The starting design is a minibinder of 63 residues in three helices, and it has no settled place on its target, the dephospho-CoA kinase of an unclassified Candidatus Epulonipiscium. Every structure and every change in binding described here is computed, and none is measured.

Target sequence: MKILGIVGGIGAGKSTVTDIFEKNFDIHVINTDKIGHEVLLKTGKAYDMIIAEFGTAILDDDGEIIREKLANIVFCDEEKLKNLNSIMHPCIYEIVVERIKQATNEYVLIEAALLIESGFYKLADIIIGVYADEDLRIQRIMNRNNYTYEQAKDRINAQLKWKDLRDMVDIVIDNSNDIEFTTTQVIASL

Starting design: MIRRLRRRFRFSLRRAAGFINPEAVEKLEEFVSRLLREIEDGGFEDVVDEIISMLDLIEIFAN

The predicted pose of the binder on its target:
């Protein structure tokens, strides 16, 4: 079993490439944002610790954490935000490791918004980088989100640049052309 | 890269405004702006890690 990490800037088409990988290989996908939601559930790994720290005022009538209430408490209080981080990240990491151990697929693919910055990339055997020409990314963002050129460019510039990211990437998928071209690269990559 | 962190935070702050109240948005902006100045003044890796953790939480709550 090989563990894949996938990175790609906004407008590069990371979700498209992920879908192509899933269709052509035996892959179990682990999404860290979804795990973040799971640990907050009444049955979740972080629940008891969060209630102990923040009290019951954040709960609905069924005892589930209301994410908006928790967010409003922690994002306006530096110490509380640090405390929530110290609970959440270890819980998410433990579940990711556990799911990797339980997977029986040929591949596991880790999806995370901040794969490199959060350190989750260290779990991966292979880092897949999704590339697209900057002008194409800008147009995709403008069309998708009704952004101006400058707004789209600001979003791209908020992320790691491809030249800084490339040294950490083992496989490059160029999504600057049609889906057939992208698919051919994906099939040949593994 | 302080400039990249500023831009990433500005984007994340706009996302956060969709799920926290205006007072929380203002305090979050104030907090991160202070952390960014600490980095400019010769800050430490721990401060960078703190900002990254905060951005990750914003992504979790926004999705």
């Amino acid at each position: 079993m090989k563990i894949l990490g996938i990175v790609g800037g906004i407008g590069a088409g990371k979700s498209t490439v992920t879908d192509i990988f899933e269709k052509n290989f035996d892959i179990h996908v682990i999404n860290t944002d979804k795990i973040g939601h799971e640990v907050l559930l009444k049955t979740g790994k972080a629940y008891d610790m969060i209630i102990a720290e923040f009290g019951t005022a954040i709960l609905d009538d069924d005892g589930e954490i209301i994410r908006e209430k928790l967010a409003n408490i922690v994002f306006c209080d530096e110490e509380k935000l640090k405390n929530l981080n110290s609970i959440m990240h270890p819980c998410i990491y433990e579940i990711v490791v556990e799911r990797i151990k339980q997977a029986t697929n040929e591949y596991v693919l880790i999806e995370a918004a901040l794969l490199i910055e959060s350190g989750f990339y260290k779990l991966a055997d292979i880092i897949i980088g999704v590339y697209a020409d900057e002008d194409l990314r800008i147009q995709r963002i403008m069309n998708r989100n009704n952004y101006t050129y400058e707004q789209a460019k600001d979003r791209i510039n908020a992320q790691l640049k491809w030249k800084d990211l490339r040294d950490m990437v083992d496989i490059v998928i160029d999504n600057s052309n049609d889906i057939e071209f992208t698919t051919t690269q994906v099939i040949a990559s593994l | 890269m302080i400039r990249r962190l500023r831009r990433r935070f500005r984007f994340s702050l706009r996302r956060a405004a969709g799920f926290i109240n205006p007072e929380a948005v203002e305090k979050l902006e104030e907090f991160v702006s202070r952390l960014l100045r600490e980095i400019e003044d010769g800050g430490f890796e721990d401060v960078v890690d703190e900002i990254i953790s905060m951005l990750d939480l914003i992504e979790i709550f926004a999705n």

Replacements are always in the binder, and each new design is built from and compared with the incumbent, the best so far.

The first design makes E59W in helix 3 and N63D at the C-terminus, and computed binding goes down. It trades an acid for a bulky aromatic ring and an amide for an acid. The binder cannot be placed reliably before or after, so there are no contacts to explain the drop.

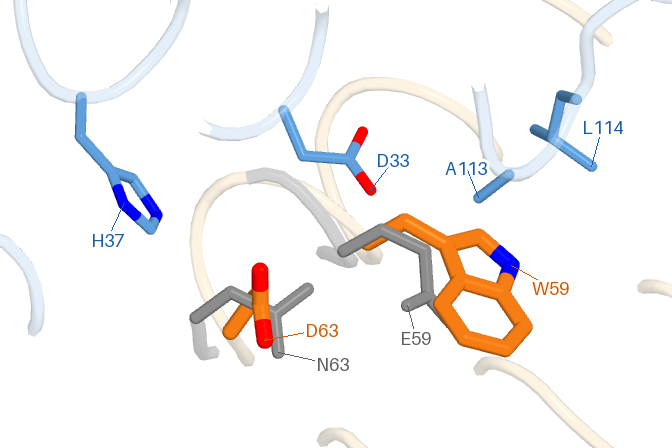
Binder replacements E59W and N63D with target D33, H37, A113 and L114, showing old side chains in gray, new ones in orange and target residues in blue. The close-ups each come from a single predicted structure, whose polar contacts are dashed; only those that persist from model to model count as bonds in the text.

With R4H in helix 1 and F31Y in helix 2, computed binding goes up. The binder now takes a definite position. H4 hydrogen bonds to target E117 and the backbone of L160, and rests against Q159 and L160. Y31 lies against target E78 and L81, a mixed surface that plausibly suits a ring with a polar tip. Either replacement could be responsible, and both carry forward in the new incumbent.

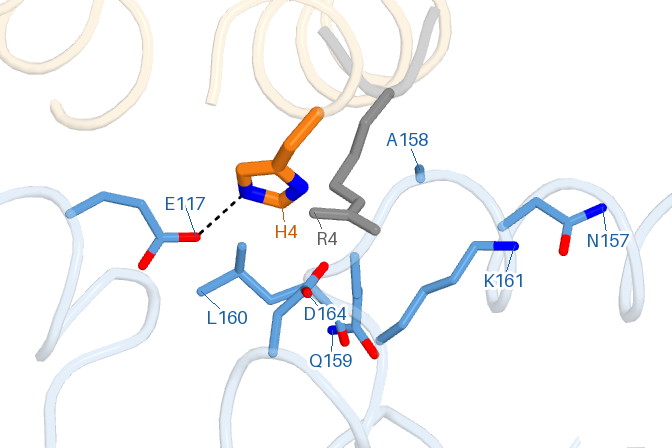
R4H with target E117, Q159 and L160.

R8E in helix 1 and I52V in helix 3 leave computed binding about level. R8 lies against target L114 and A158, whereas E8 forms a salt bridge with R155. The smaller V52 keeps isoleucine's contacts with target E117 and S118. Elsewhere, binder R14 loses its salt bridge to target D154, so the gains and losses may cancel. The incumbent stays.

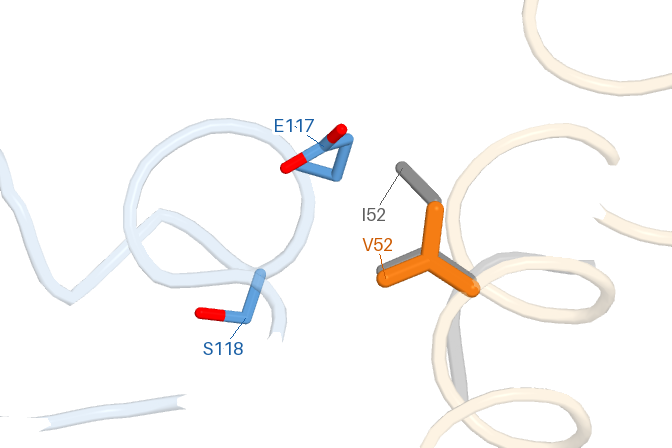
I52V with target E117 and S118.

Computed binding goes down sharply with I20M, in the loop after helix 1, and F61V, in helix 3. In the incumbent, I20 touches target A71, N72 and F75, while F61 nestles among R67, L70, A71, F75 and L84. The new design has no reliable placement. Valine is probably too short to fill the largely hydrophobic space the ring occupies, though methionine at 20 may share the blame.

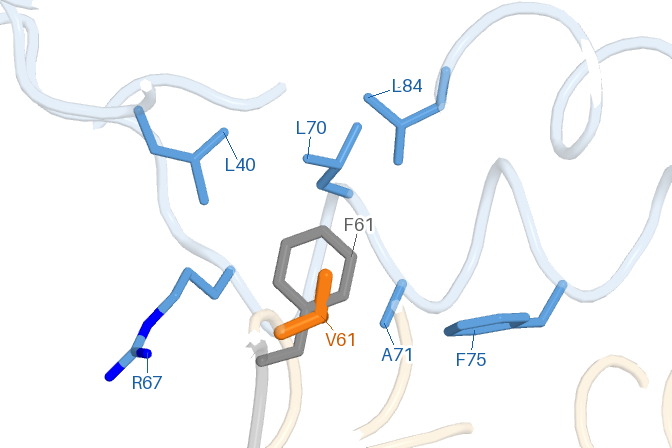
F61V with target R67, L70, A71, F75 and L84.

The next design pairs L57M with E59Y, both in helix 3, and computed binding goes down. The incumbent's L57 sits against target F75, L84, N85 and M88, and its E59 against A113. After the change, the binder's position is uncertain. A flexible methionine may fit this patch less snugly than leucine, or tyrosine may be awkward beside A113.

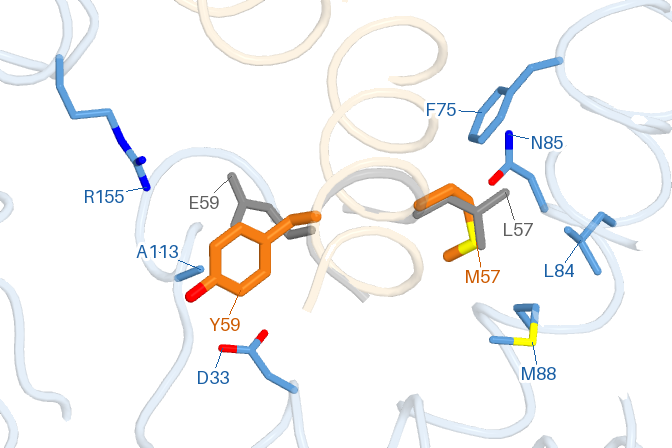
L57M and E59Y with target F75, L84, N85, M88 and A113.

Making R7K and R8K in helix 1 has no clear effect on computed binding. R7 hydrogen bonds to the backbone of target N157 but also sits near the like charge of K161, while K7 only grazes N157 and A158. K8 keeps the contact with target L114 and lets go of A158. Arginine seems dispensable at both positions, but the lysines earn no place in the incumbent.

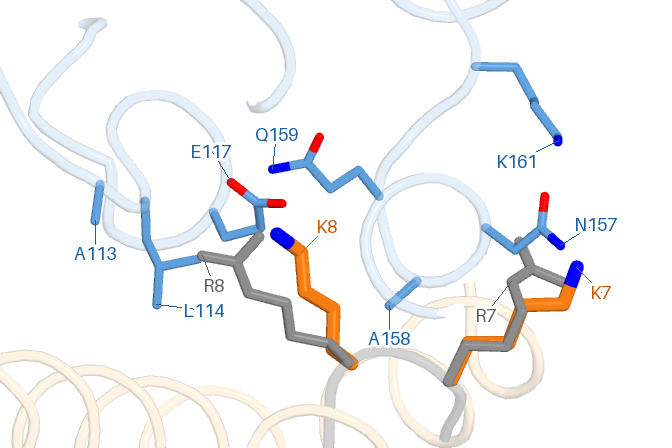
R7K and R8K with target L114, N157, A158 and K161.

When R34Y in helix 2 joins I52N in helix 3, computed binding goes down. Tyrosine cannot reproduce the salt bridge from R34 to target E78, and asparagine puts a polar amide where I52 meets target E117 and S118. The binder no longer settles anywhere convincingly, and either change could be the cause.

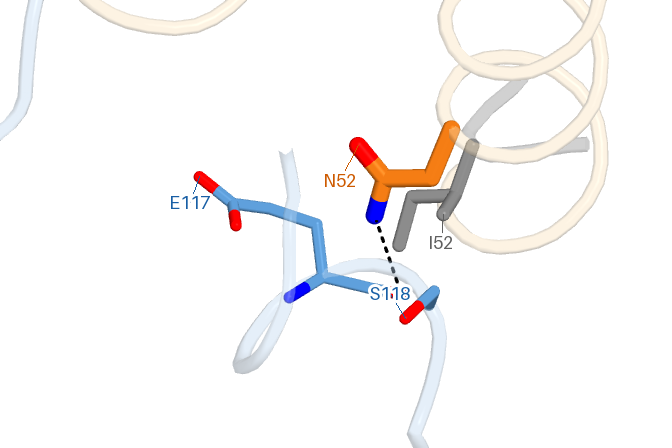
I52N with target E117 and S118.

F11V in helix 1 and F61L in helix 3 hold computed binding roughly steady. V11 touches target R155 and A158, just as the ring does. L61 keeps target R67, A71 and F75 but falls short of L70 and L84, while binder F19 picks up R67 and E68. Set beside the earlier valine design, this suggests that position 61 can do without a ring if enough hydrophobic reach remains. The incumbent is unchanged.

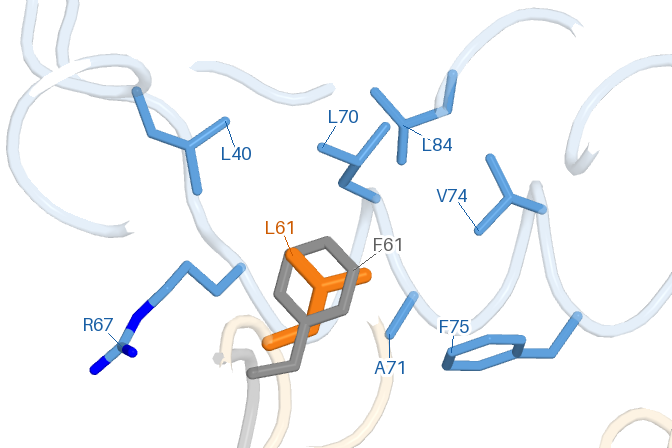
F61L with target R67, L70, A71, F75 and L84.

For K27E in helix 2 with E59Q in helix 3, computed binding goes down a long way. The incumbent's contacts, K27 with target C76 and E59 with A113, give way to a complex too uncertain to read. Target C76 is followed by the acidic D77 and E78, so a negative charge at 27 may be repelled. The loss of charge at 59 could also matter.

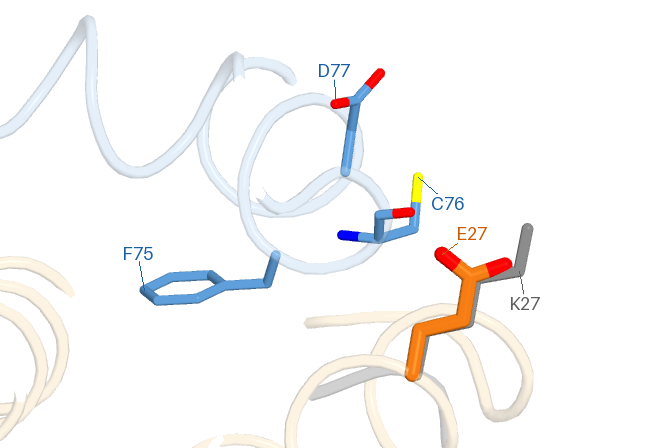
K27E with target F75, C76 and D77.

A24S in helix 2 and E59D in helix 3 also send computed binding down. Serine adds a hydroxyl where A24 touches target C76, and aspartate shortens the side chain that reaches A113. No dependable binding position remains. Every design that replaces E59 has now lost ground, although always with a second replacement, and the contact with A113 does little to explain why.

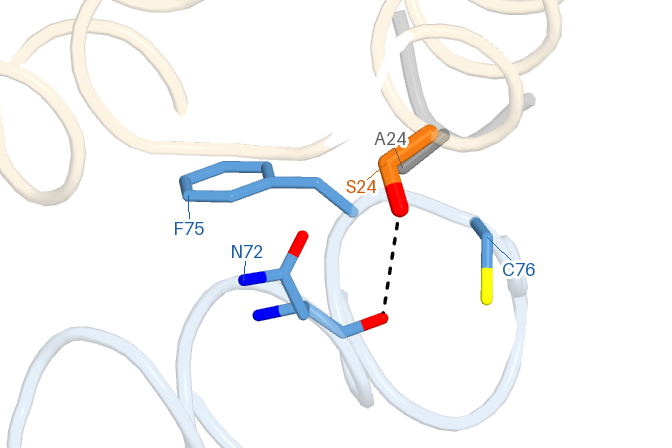
A24S with target N72, F75 and C76.

Computed binding is essentially unmoved by F11E in helix 1 and L55I in helix 3. E11 gives up the ring's contact with target A158 and forms a salt bridge with R155. I55 rests against target L114, which leucine only brushes. The bridge from binder R14 to target D154 disappears again, so new ion pairs may simply be replacing an old one. Neither replacement is kept.

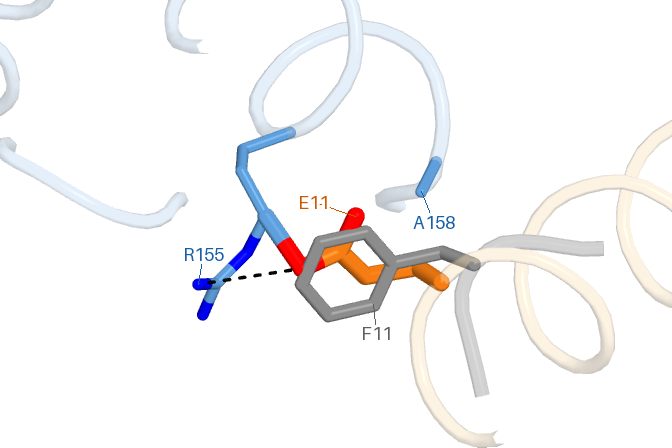
F11E with target R155 and A158.

The combination of K27F in helix 2 and D56M in helix 3 makes computed binding go up by a wide margin. Where K27 touches only target C76, F27 spreads across F75, C76, D77 and E78. Where D56 touches only target L114, M56 also reaches H89 and S118.

Each replacement swaps a charge for a hydrophobic side chain that covers more of the target. The likely benefit is more buried surface without the cost of pulling a charge out of water, though the two contributions cannot be separated. This design becomes the incumbent.

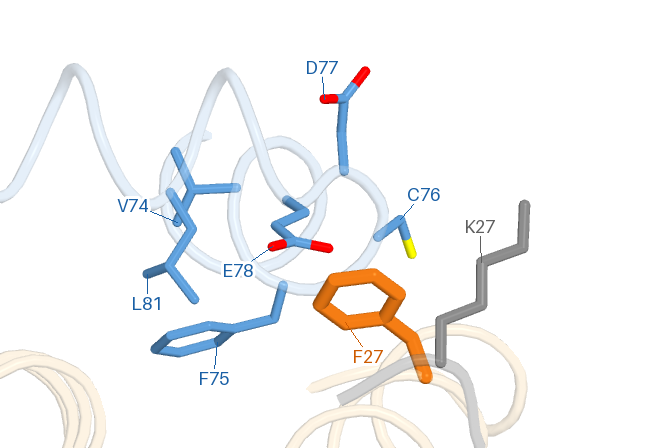
K27F with target F75, C76, D77 and E78.

With I52T and L57P, both in helix 3, computed binding goes down steeply. In the incumbent, I52 touches target E117, and L57 lies against L84, N85, M88 and H89. The altered binder finds no stable placement. Proline is the natural suspect, since it removes leucine's reach and lacks the backbone NH that a helix needs. Threonine's added polarity at 52 may contribute too.

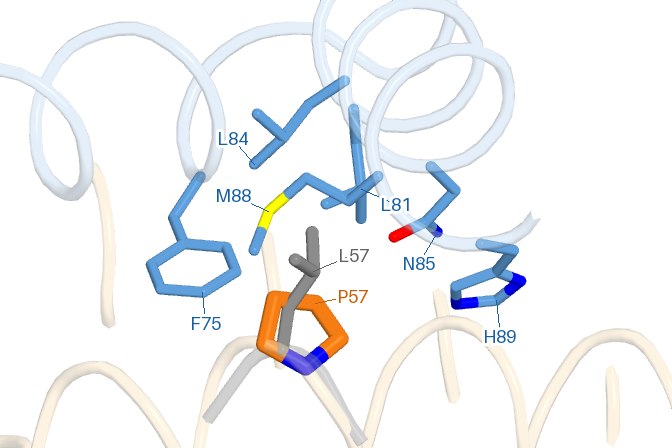
L57P with target L84, N85, M88 and H89.

F11M in helix 1 comes with N63S at the C-terminus, and computed binding goes up. M11 keeps the contact with target A158 and drops R155. N63 only skims target D33, H37 and R67, whereas S63 hydrogen bonds to H37 through both side chain and backbone. Binder I60 loses a backbone hydrogen bond to target R67. The short serine plausibly secures the chain end, but methionine may help as well, and both enter the incumbent.

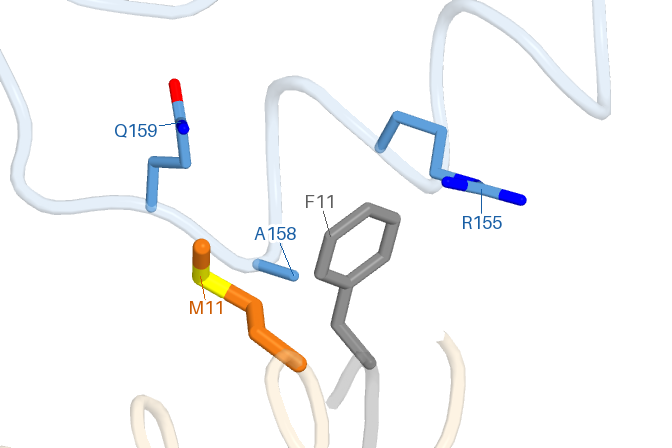
F11M with target R155, A158 and Q159.

L28I in helix 2, together with the reversal S63N, takes computed binding down heavily. I28 still touches target F75, as leucine does. N63 loses the hydrogen bonds to target H37, and binder N21 loses one to target N72, although the bond from I60 to target R67 returns. This supports a role for serine at 63. The drop is larger than the previous gain, however, so isoleucine, which branches close to the backbone, may also disturb helix 2.

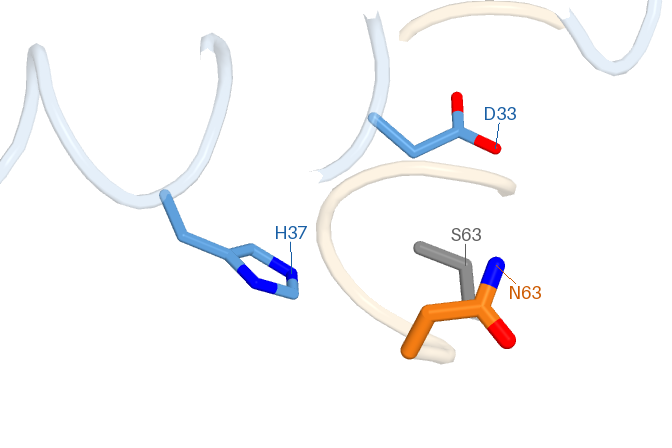
S63N with target D33 and H37.

After F27L and Y31N, both in helix 2, computed binding goes down substantially. L27 holds on to target C76 but loses F75, D77 and E78. N31 keeps target E78 and loses L81, and the salt bridge from binder E50 to target K82 also goes. The smaller side chains appear unable to cover the surface that the two rings span, so being hydrophobic may not be enough at 27.

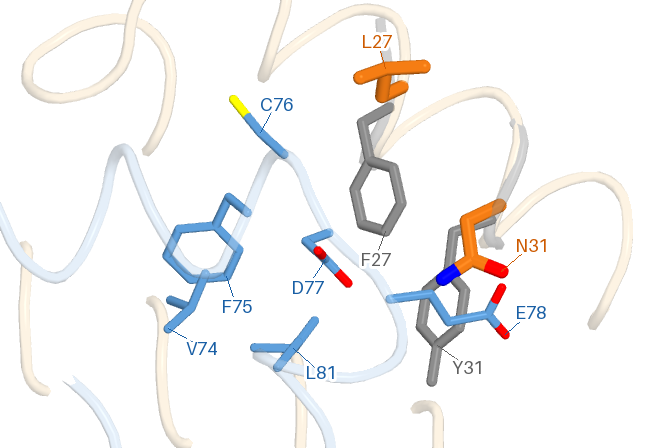
F27L and Y31N with target F75, C76, D77, E78 and L81.

The best design overall carries R4H, F11M, K27F, F31Y, D56M and N63S. It has a confidently modelled interface, and its computed binding is far above that of the start.

Final design: MIRHLRRRFRMSLRRAAGFINPEAVEFLEEYVSRLLREIEDGGFEDVVDEIISMLMLIEIFAS

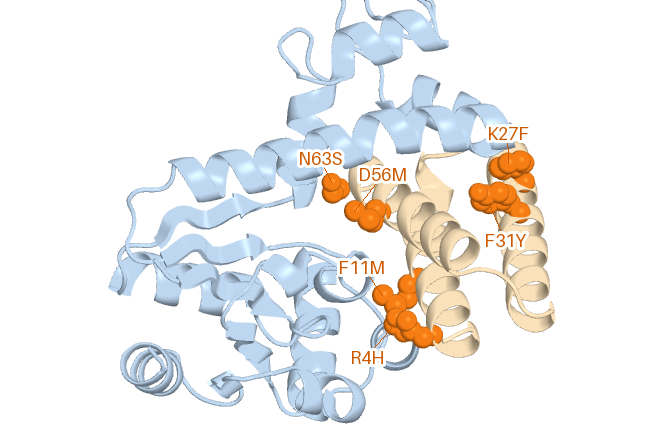
The final complex, with the target in pale blue, the binder in pale orange and the side chains that differ from the start as orange spheres.

The predictions favor a binder that gathers hydrophobic side chains around target F75 and the neighboring L70, A71, L81, L84 and M88. Binder I20, A24, L28, L57, I58 and F61 supply much of this core, with leucine tolerated at 61. Beside it, aromatic rings at binder positions 27 and 31 cover target F75 through E78 and L81, and a long, uncharged methionine at 56 spans target H89, L114 and S118.

Around the edges, the favored design uses polar contacts: binder H4 to target E117, binder N21 to target N72, binder R34 to target E78, and a small serine at 63 to target H37. Binder positions 7, 8 and 11 are more forgiving, and new salt bridges from 8 or 11 to target R155 come with no net predicted gain.

Because the replacements come in pairs, the cautions are inferences. The predictions argue against an acid at 27, smaller side chains in place of the rings at 27 and 31, valine at 61, polar residues at 52 and proline within helix 3. They also favor leaving A24, L28, L57 and E59 as they are.